User: The target is a GRAM domain-containing protein from Gammaproteobacteria: MESQTIKSTVAAVQNGVARADGKLSLTVSDLSFVPYNTQLGLGPYSIPRGEITKVEKCLGKGGGIMPVTRDALRITLDGGKQFEFILANPEDWLALLTA

The starting binder is a nanobody: QVQLVESGGGLVQAGDSLRLSCAASGRTSRLKAVGWFRQALGKEREFVAVIHLSDGDTYYTDSVKGRFTISRDNAKNTVYLQMNSLKPEDTAVYYCARGRVYSEDYGKDESYYPYWGQGTQVTVSS

Co-folded model of the target and the binder:
């Protein structure tokens, strides 16, 4: 059985000034991001939940001309690799990923 | 299995310092969040400090900032709480707790820590 989706949302992954819109999904075992546009070079990502060691709120970037917001999460993996996702209701996601 | 053992508690006078230790054993390589909590007689257990073992990030409750320092020795699999300028209100049983995910937003909530030590008593007389 592939794990059922616990939560999903439209999100954007950001890396410096680069960003890609896509779908962020959570199962019991994985946090997955699938970009809508595969030519942007950001994703897809499949993140084992067991590798996540830190989750924090961070600033969402609006393409360099948009206001900076706090509607993003930074996910840190064992070994230090990080992902940042802009999404609605980051507190809900932070609670799920920390549990 | 994971075991956490606190040590270093005792009876001291206001203004004194103490260093608590939390030694961990067992399968801890994926348990990167270590917190200290304390419980005074007749009160609920409360958050004191948390450290992310991988990068050393720390977060403290307001009442201990500037007086307490959480630190780590990864070679000994041990976390410390240096407590300076102790006050009578710091009197409590101090517990270390260990979990997988560091978060200053949620690391204050004891329910996010599956592993706990048995505690060490700190008593600060006036």
């Amino acid at each position: 059985m592939e794990s059922q989706t616990i939560k999903s949302t439209v999100a954007a992954v950001q890396n410096g000034v680069a960003r890609a819109d896509g779908k962020l999904s959570l199962t019991v075992s994985d946090l997955s991001f699938v970009p809508y546009n595969t030519q942007l070079g950001l994703g897809p990502y499949s993140i084992p939940r067991g590798e996540i060691t830190k989750v924090e709120k961070c600033l969402g970037k609006g393409g360099g001309i948009m206001p900076v917001t706090r509607d993003a999460l930074r996910i840190t993996l064992d070994g230090g690799k990080q992902f940042e996702f802009i999404l609605a209701n980051p507190e809900d996601w932070l609670a799920l990923l920390t549990a | 299995q994971v075991q956490l053992v606190e040590s270093g508690g005792g009876l001291v006078q206001a203004g004194d310092s103490l260093r608590l230790s939390c030694a961990a054993s067992g399968r801890t390589s994926r348990l990167k969040a270590v917190g200290w909590f304390r419980q005074a007689l007749g009160k609920e257990r409360e958050f004191v400090a948390v450290i992310h073992l991988s990068d050393g990030d720390t977060y403290y409750t307001d009442s201990v900032k500037g007086r307490f320092t959480i630190s780590r020795d990864n070679a000994k699999n041990t976390v410390y709480l240096q407590m300076n300028s102790l006050k009578p209100e710091d009197t409590a049983v101090y517990y270390c707790a260990r979990g997988r995910v560091y978060s200053e937003d949620y690391g204050k909530d004891e329910s996010y820590y599956p592993y706990w030590g048995q505690g060490t008593q700190v008593t600060v007389s006036s």

Where do they meet?

Reply: The nanobody's CDR loops cover the target's strand from T53 to K57, helical residues R49, G50, L94, A95, L97 and T98, and loop residues I52, D78 and A99. Numbering is sequential along each chain, with no antibody scheme. All structures and binding outcomes here are computed, not measured. Each variant is compared with the parent sequence, the best design so far.

User: In CDR3, Y102 pairs backbone to backbone with target T53 and V55 and rests against K54, while Y112 touches target T98 and A99. Will the target be bound less tightly after Y to N at position 102 and Y to E at position 112?

Reply: Yes, far less tightly in the prediction, and no reliable pose emerges. Losing two aromatic rings probably removes useful packing, though their shares cannot be separated.

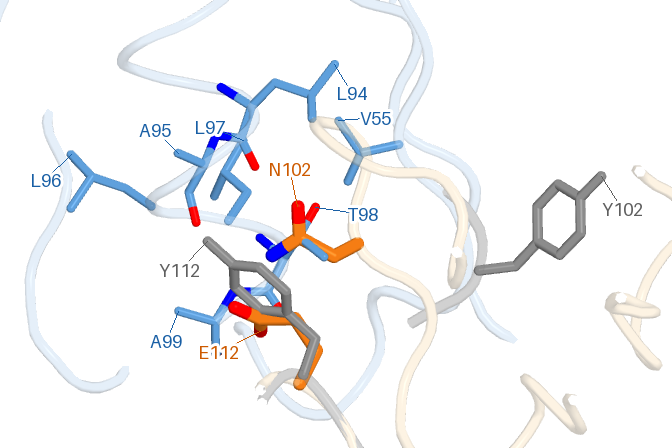
Positions 102 (Y to N) and 112 (Y to E) overlaid on the parent's pose near target V55, T98 and A99, with old side chains gray, new ones orange and target residues blue. The close-ups each come from a single predicted structure, whose polar contacts are dashed; a bond that most other predictions lack is treated as absent in the text.

User: Beside Y102, the binder's S103 grazes target V55, L94 and T98. Does Y to Q at position 102 with S to I at position 103 tend to improve or spoil binding?

Reply: It spoils predicted binding badly, leaving the placement uncertain. Glutamine may support the strand pairing poorly, or isoleucine may crowd its neighbors.

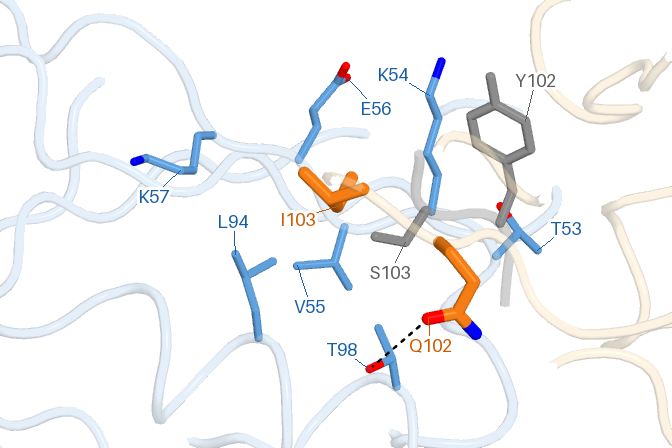
Y to Q at position 102 and S to I at position 103, near target T53 to K57, L94 and T98.

User: CDR2's D57 forms a salt bridge with target K54, close to the like-charged E56. CDR3's Y106 hydrogen-bonds to the backbone of target E91 and lies against L94, A95 and T98. Tell me what D to Y at position 57 with Y to M at position 106 does to affinity.

Reply: Predicted affinity falls sharply, with no dependable complex. Tyrosine cannot make the salt bridge, and methionine lacks a hydroxyl for hydrogen bonding, so either could be responsible.

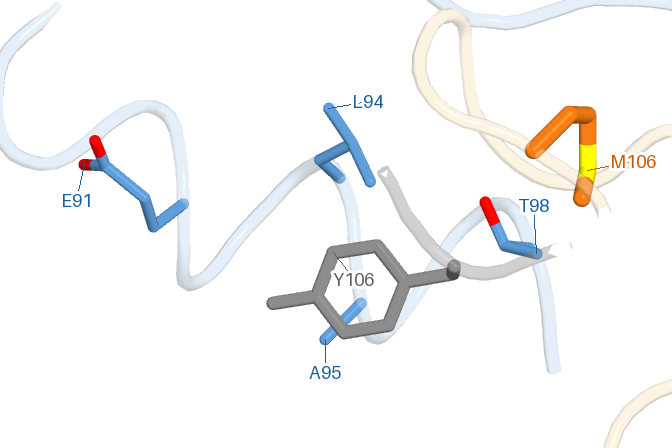
Y to M at position 106, overlaid on the parent's pose near target E91, L94, A95 and T98.

User: CDR2's S54 only brushes target D78. Does S to T at position 54 leave binding intact?

Reply: Yes, predicted binding is essentially untouched. Threonine skims target T53, D78 and G80, apparently too lightly for its extra methyl to matter. The parent sequence stays.

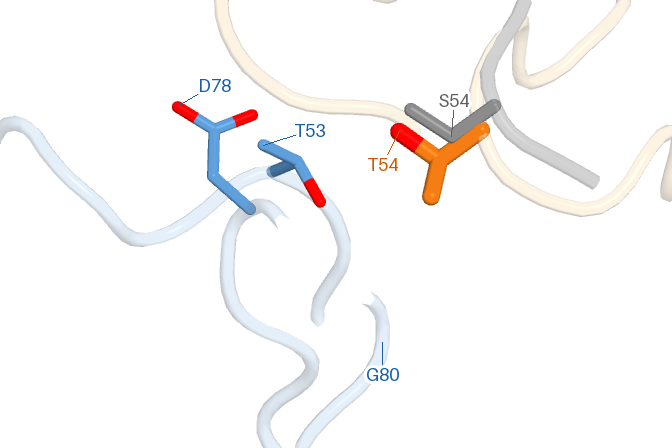
S to T at position 54, near target T53, D78 and G80.

User: CDR3's R100 hydrogen-bonds to the backbone of target R49, and Y112 covers target T98 and A99. Will the target be bound less tightly after R to P at position 100 and Y to S at position 112?

Reply: Yes, much less tightly by the prediction, which finds no convincing pose. Proline donates no hydrogen bond and constrains the loop, while serine offers little packing surface. Both may contribute.

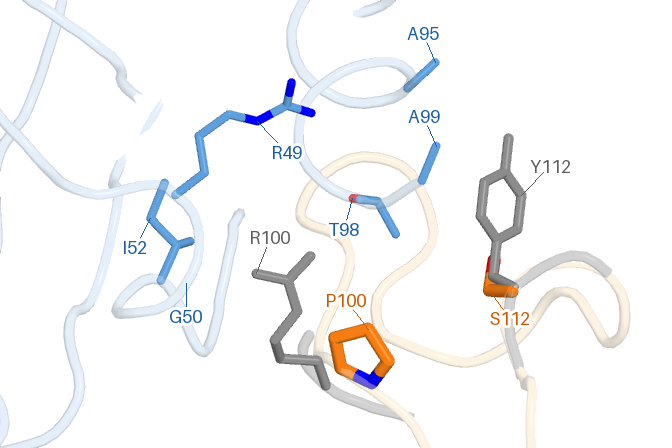
R to P at position 100 and Y to S at position 112, overlaid on the parent's pose near target R49, T98 and A99.

User: CDR2's H52 hydrogen-bonds to target T53 and leans on K54. Does H to V at position 52 tend to improve or spoil binding, together with Y to F at position 112, beside target T98 and A99?

Reply: The pair spoils predicted binding severely, and the pose becomes unreliable. Phenylalanine keeps the ring, so I suspect the loss of histidine's hydrogen bond, but nothing isolates it.

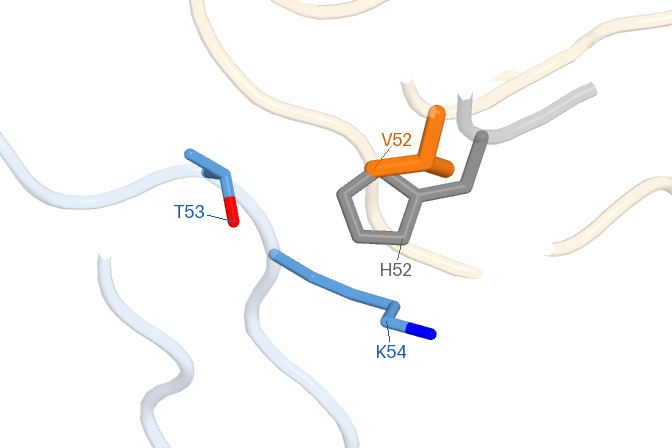
H to V at position 52, near target T53 and K54.

User: CDR1's K32 touches target T53, and CDR3's D105 touches target L94. Tell me what K to H at position 32 with D to Y at position 105 does to affinity.

Reply: Predicted affinity is about unchanged, so neither is kept. H32 and Y105 touch the same partners as before, and R100 gains a hydrogen bond to the backbone of target L97. Both positions seem to allow some variety.

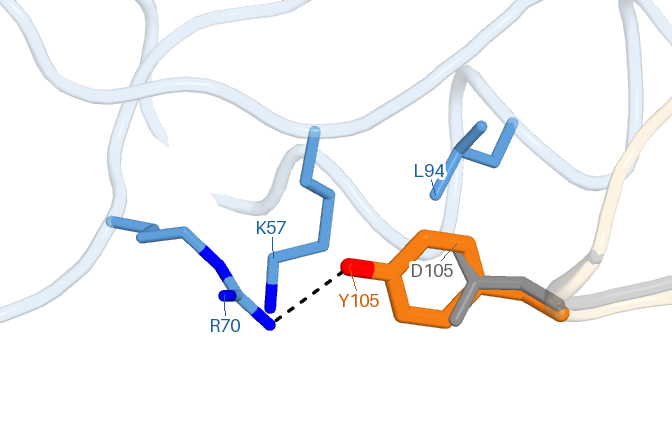
D to Y at position 105, near target K57, R70 and L94.

User: Y106 bonds to the backbone of target E91 and lies along L94, A95 and T98. Does Y to R at position 106 leave binding intact?

Reply: Yes, and it greatly improves predicted binding, making this the parent sequence. R106 gives up the E91 bond but packs against the same three residues and hydrogen-bonds to T98 and the backbone of A95. The binder's V101 also reaches target I52, while Y112 leaves A99. Arginine probably suits this helix because its long stem can pack while its tip donates hydrogen bonds.

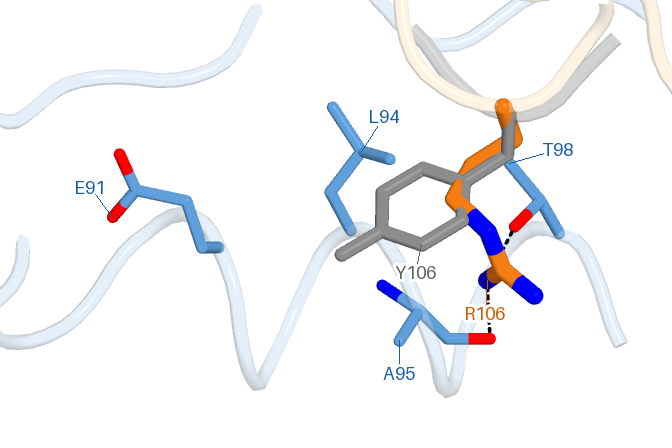
Y to R at position 106, near target E91, L94, A95 and T98.

User: CDR1's V34 has no lasting target contact, and D105 touches target L94. Will the target be bound less tightly after V to A at position 34 and D to E at position 105?

Reply: No, more tightly in the prediction, and both replacements join the parent sequence. A34 remains out of contact, while E105 touches target K57 as well as L94. Glutamate's longer reach toward a lysine may help, but an indirect effect of alanine is also possible.

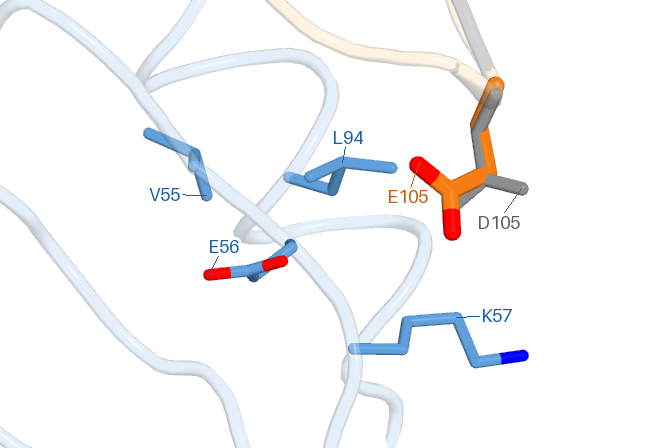
D to E at position 105, near target V55, E56, K57 and L94.

User: K32 now has a salt bridge to target D78 besides touching T53, and R100 bonds to the backbone of target R49. Does K to L at position 32 with R to K at position 100 tend to improve or spoil binding?

Reply: It spoils predicted binding heavily. L32 still touches T53 but cannot form the salt bridge, and K100 holds no steady contact. Losing two polar links is the likely cause, and positive charge alone does not preserve the bond to R49.

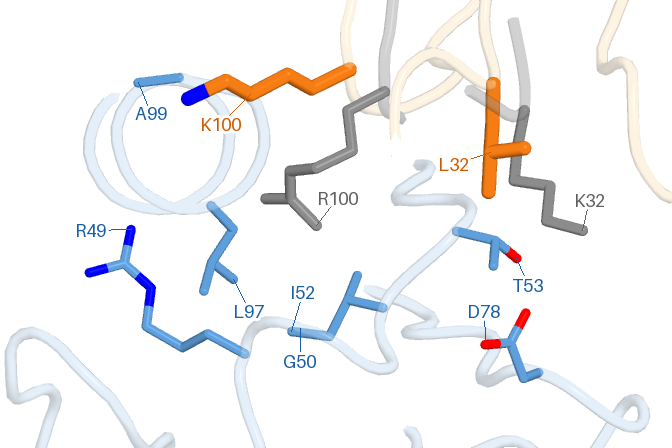
K to L at position 32 and R to K at position 100, near target R49, T53 and D78.

User: R100 has that bond to target R49, and Y102 pairs with the target strand. Tell me what R to G at position 100 with Y to F at position 102 does to affinity.

Reply: It lowers predicted affinity. G100 makes no lasting contact, and E105 loses target L94, though H52 gains a bond to the backbone of target T53. F102 retains the strand pairing and K54 packing, so the missing arginine is the likelier cause, although the lost hydroxyl could contribute.

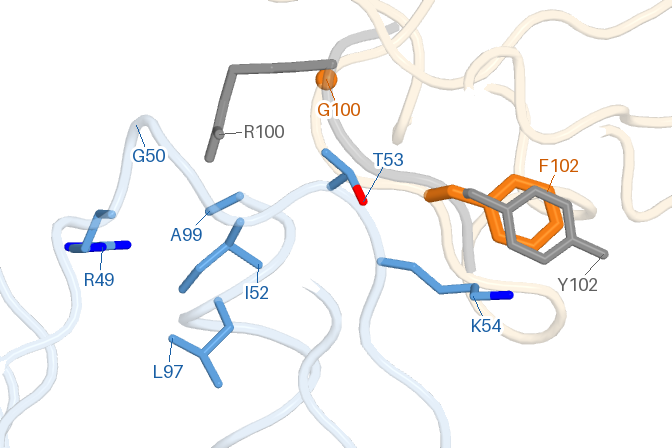
R to G at position 100 and Y to F at position 102, near target R49, T53 and K54.

User: Y102 pairs with target T53 and V55 and rests on K54. Does Y to K at position 102 alone leave binding intact?

Reply: No, it drastically impairs predicted binding, and no trustworthy pose remains. Lysine could make the same backbone bonds in principle, so the side chain evidently matters. Repulsion from K54 may contribute, but the neutral asparagine and glutamine variants also lose the pose while the phenylalanine variant holds it, suggesting a need for a ring.

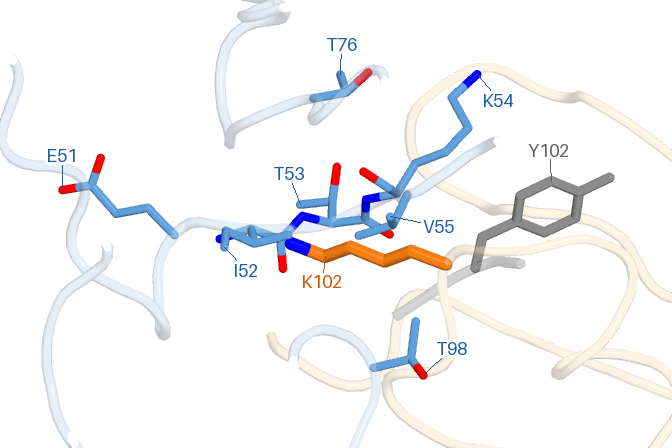
Y to K at position 102, overlaid on the parent's pose near target T53, K54 and V55.

User: D57 makes a salt bridge with target K54, near E56. Will the target be bound less tightly after D to P at position 57?

Reply: Yes, far less tightly in the model. P57 scarcely reaches K54, and the binder's D55 loses its own salt bridge to that lysine. Proline removes a charge and may distort CDR2, which seems to outweigh any relief of repulsion from E56.

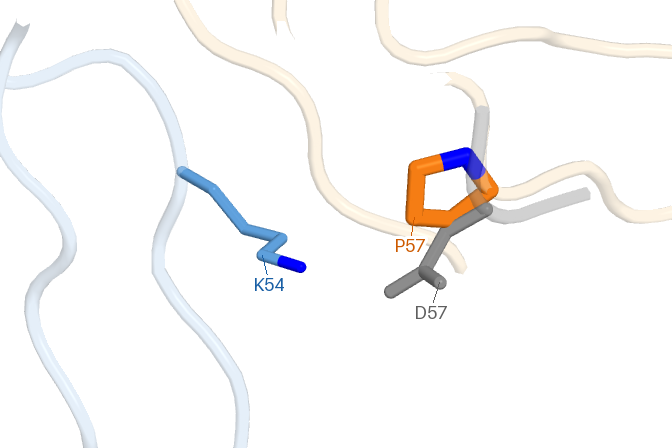
D to P at position 57, near target K54.

User: CDR3's V101 nestles among target I52, T53, K54 and T98. Does V to I at position 101 tend to improve or spoil binding?

Reply: It improves predicted binding and enters the parent sequence. I101 touches the same four residues, while R106 stops packing against target A95. No new partner explains the gain, but the extra carbon may fill the space between strand and helix better.

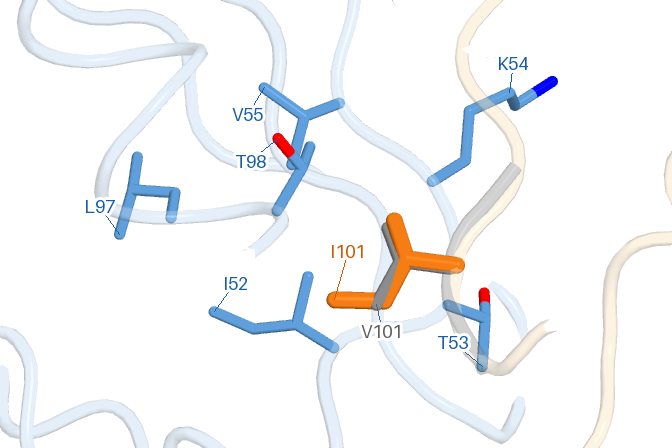
V to I at position 101, near target I52, T53, K54 and T98.

User: K32 touches target T53 and bridges to D78, while E105 now touches only target L94. Tell me what K to N at position 32 with E to D at position 105 does to affinity.

Reply: Predicted affinity drops steeply, and the pose is uncertain. Aspartate at 105 is compatible with a pose in earlier designs, which points toward position 32. Since the histidine variant is tolerated there, asparagine may lack bulk as well as charge, though neither replacement is isolated.

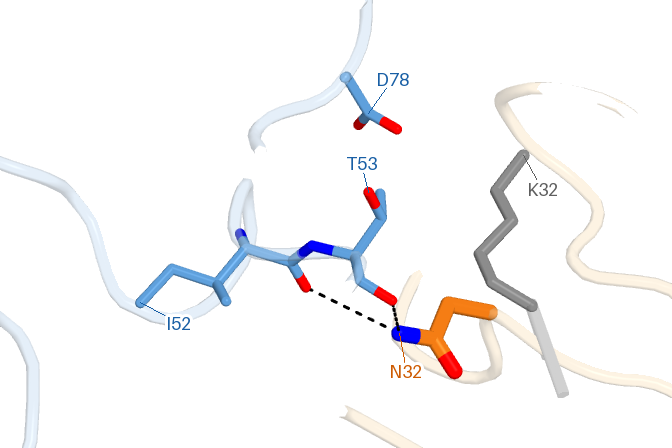
K to N at position 32, near target I52, T53 and D78.

User: CDR3's P114 has no steady contact with the target. Does P to D at position 114 leave binding intact?

Reply: No, it impairs predicted binding. D114 also makes no steady contact, so contacts do not explain this. Proline may help hold the loop's shape.

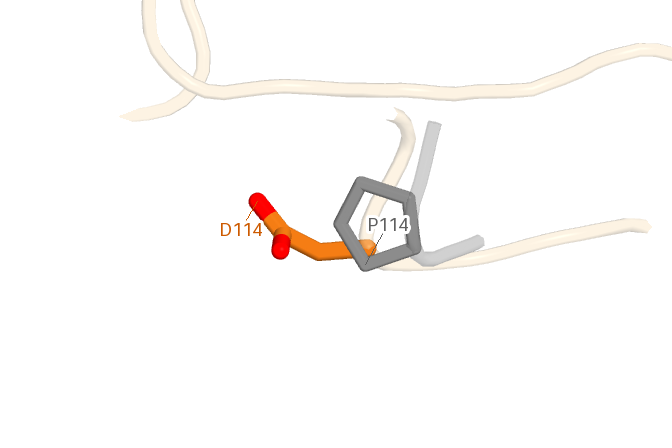
P to D at position 114, with no target residue close enough to draw.

User: Which design is best overall?

Reply: The one with V to A at position 34, V to I at position 101, D to E at position 105 and Y to R at position 106. It is predicted to bind far better than the start, with a confidently modelled interface.

Its sequence is: QVQLVESGGGLVQAGDSLRLSCAASGRTSRLKAAGWFRQALGKEREFVAVIHLSDGDTYYTDSVKGRFTISRDNAKNTVYLQMNSLKPEDTAVYYCARGRIYSEERGKDESYYPYWGQGTQVTVSS

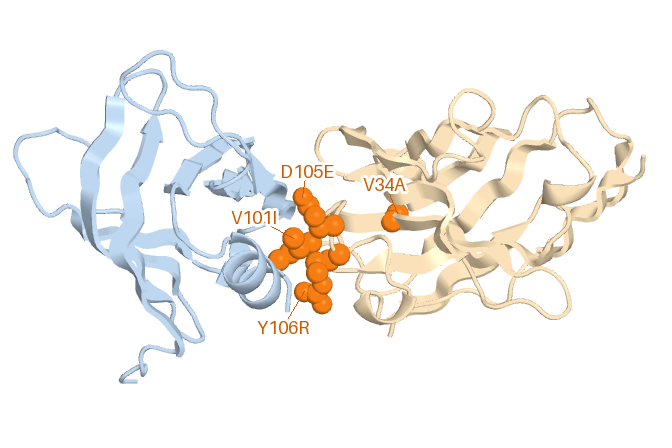
The final complex, with the target pale blue, the binder pale orange and side chains that differ from the start as orange spheres.

User: What does this target want from a binder?

Reply: The predictions favor a CDR3 that pairs with the target strand at T53 and V55, with an aromatic residue at 102, isoleucine at 101 between strand and helix, and arginine at 106 bonding to target A95 and T98. They also favor aspartate at 57, which joins D55 in holding target K54, and proline at 114.

Evidence from paired replacements is less certain, but supports the binder's R100 for target R49, H52 for T53, K32 for D78, Y112 for T98, and E105 near L94 together with A34. The predictions argue against proline at 57, aspartate at 114, lysine and probably other nonaromatic polar residues at 102, and combinations that strip away the surrounding hydrogen bonds and salt bridges.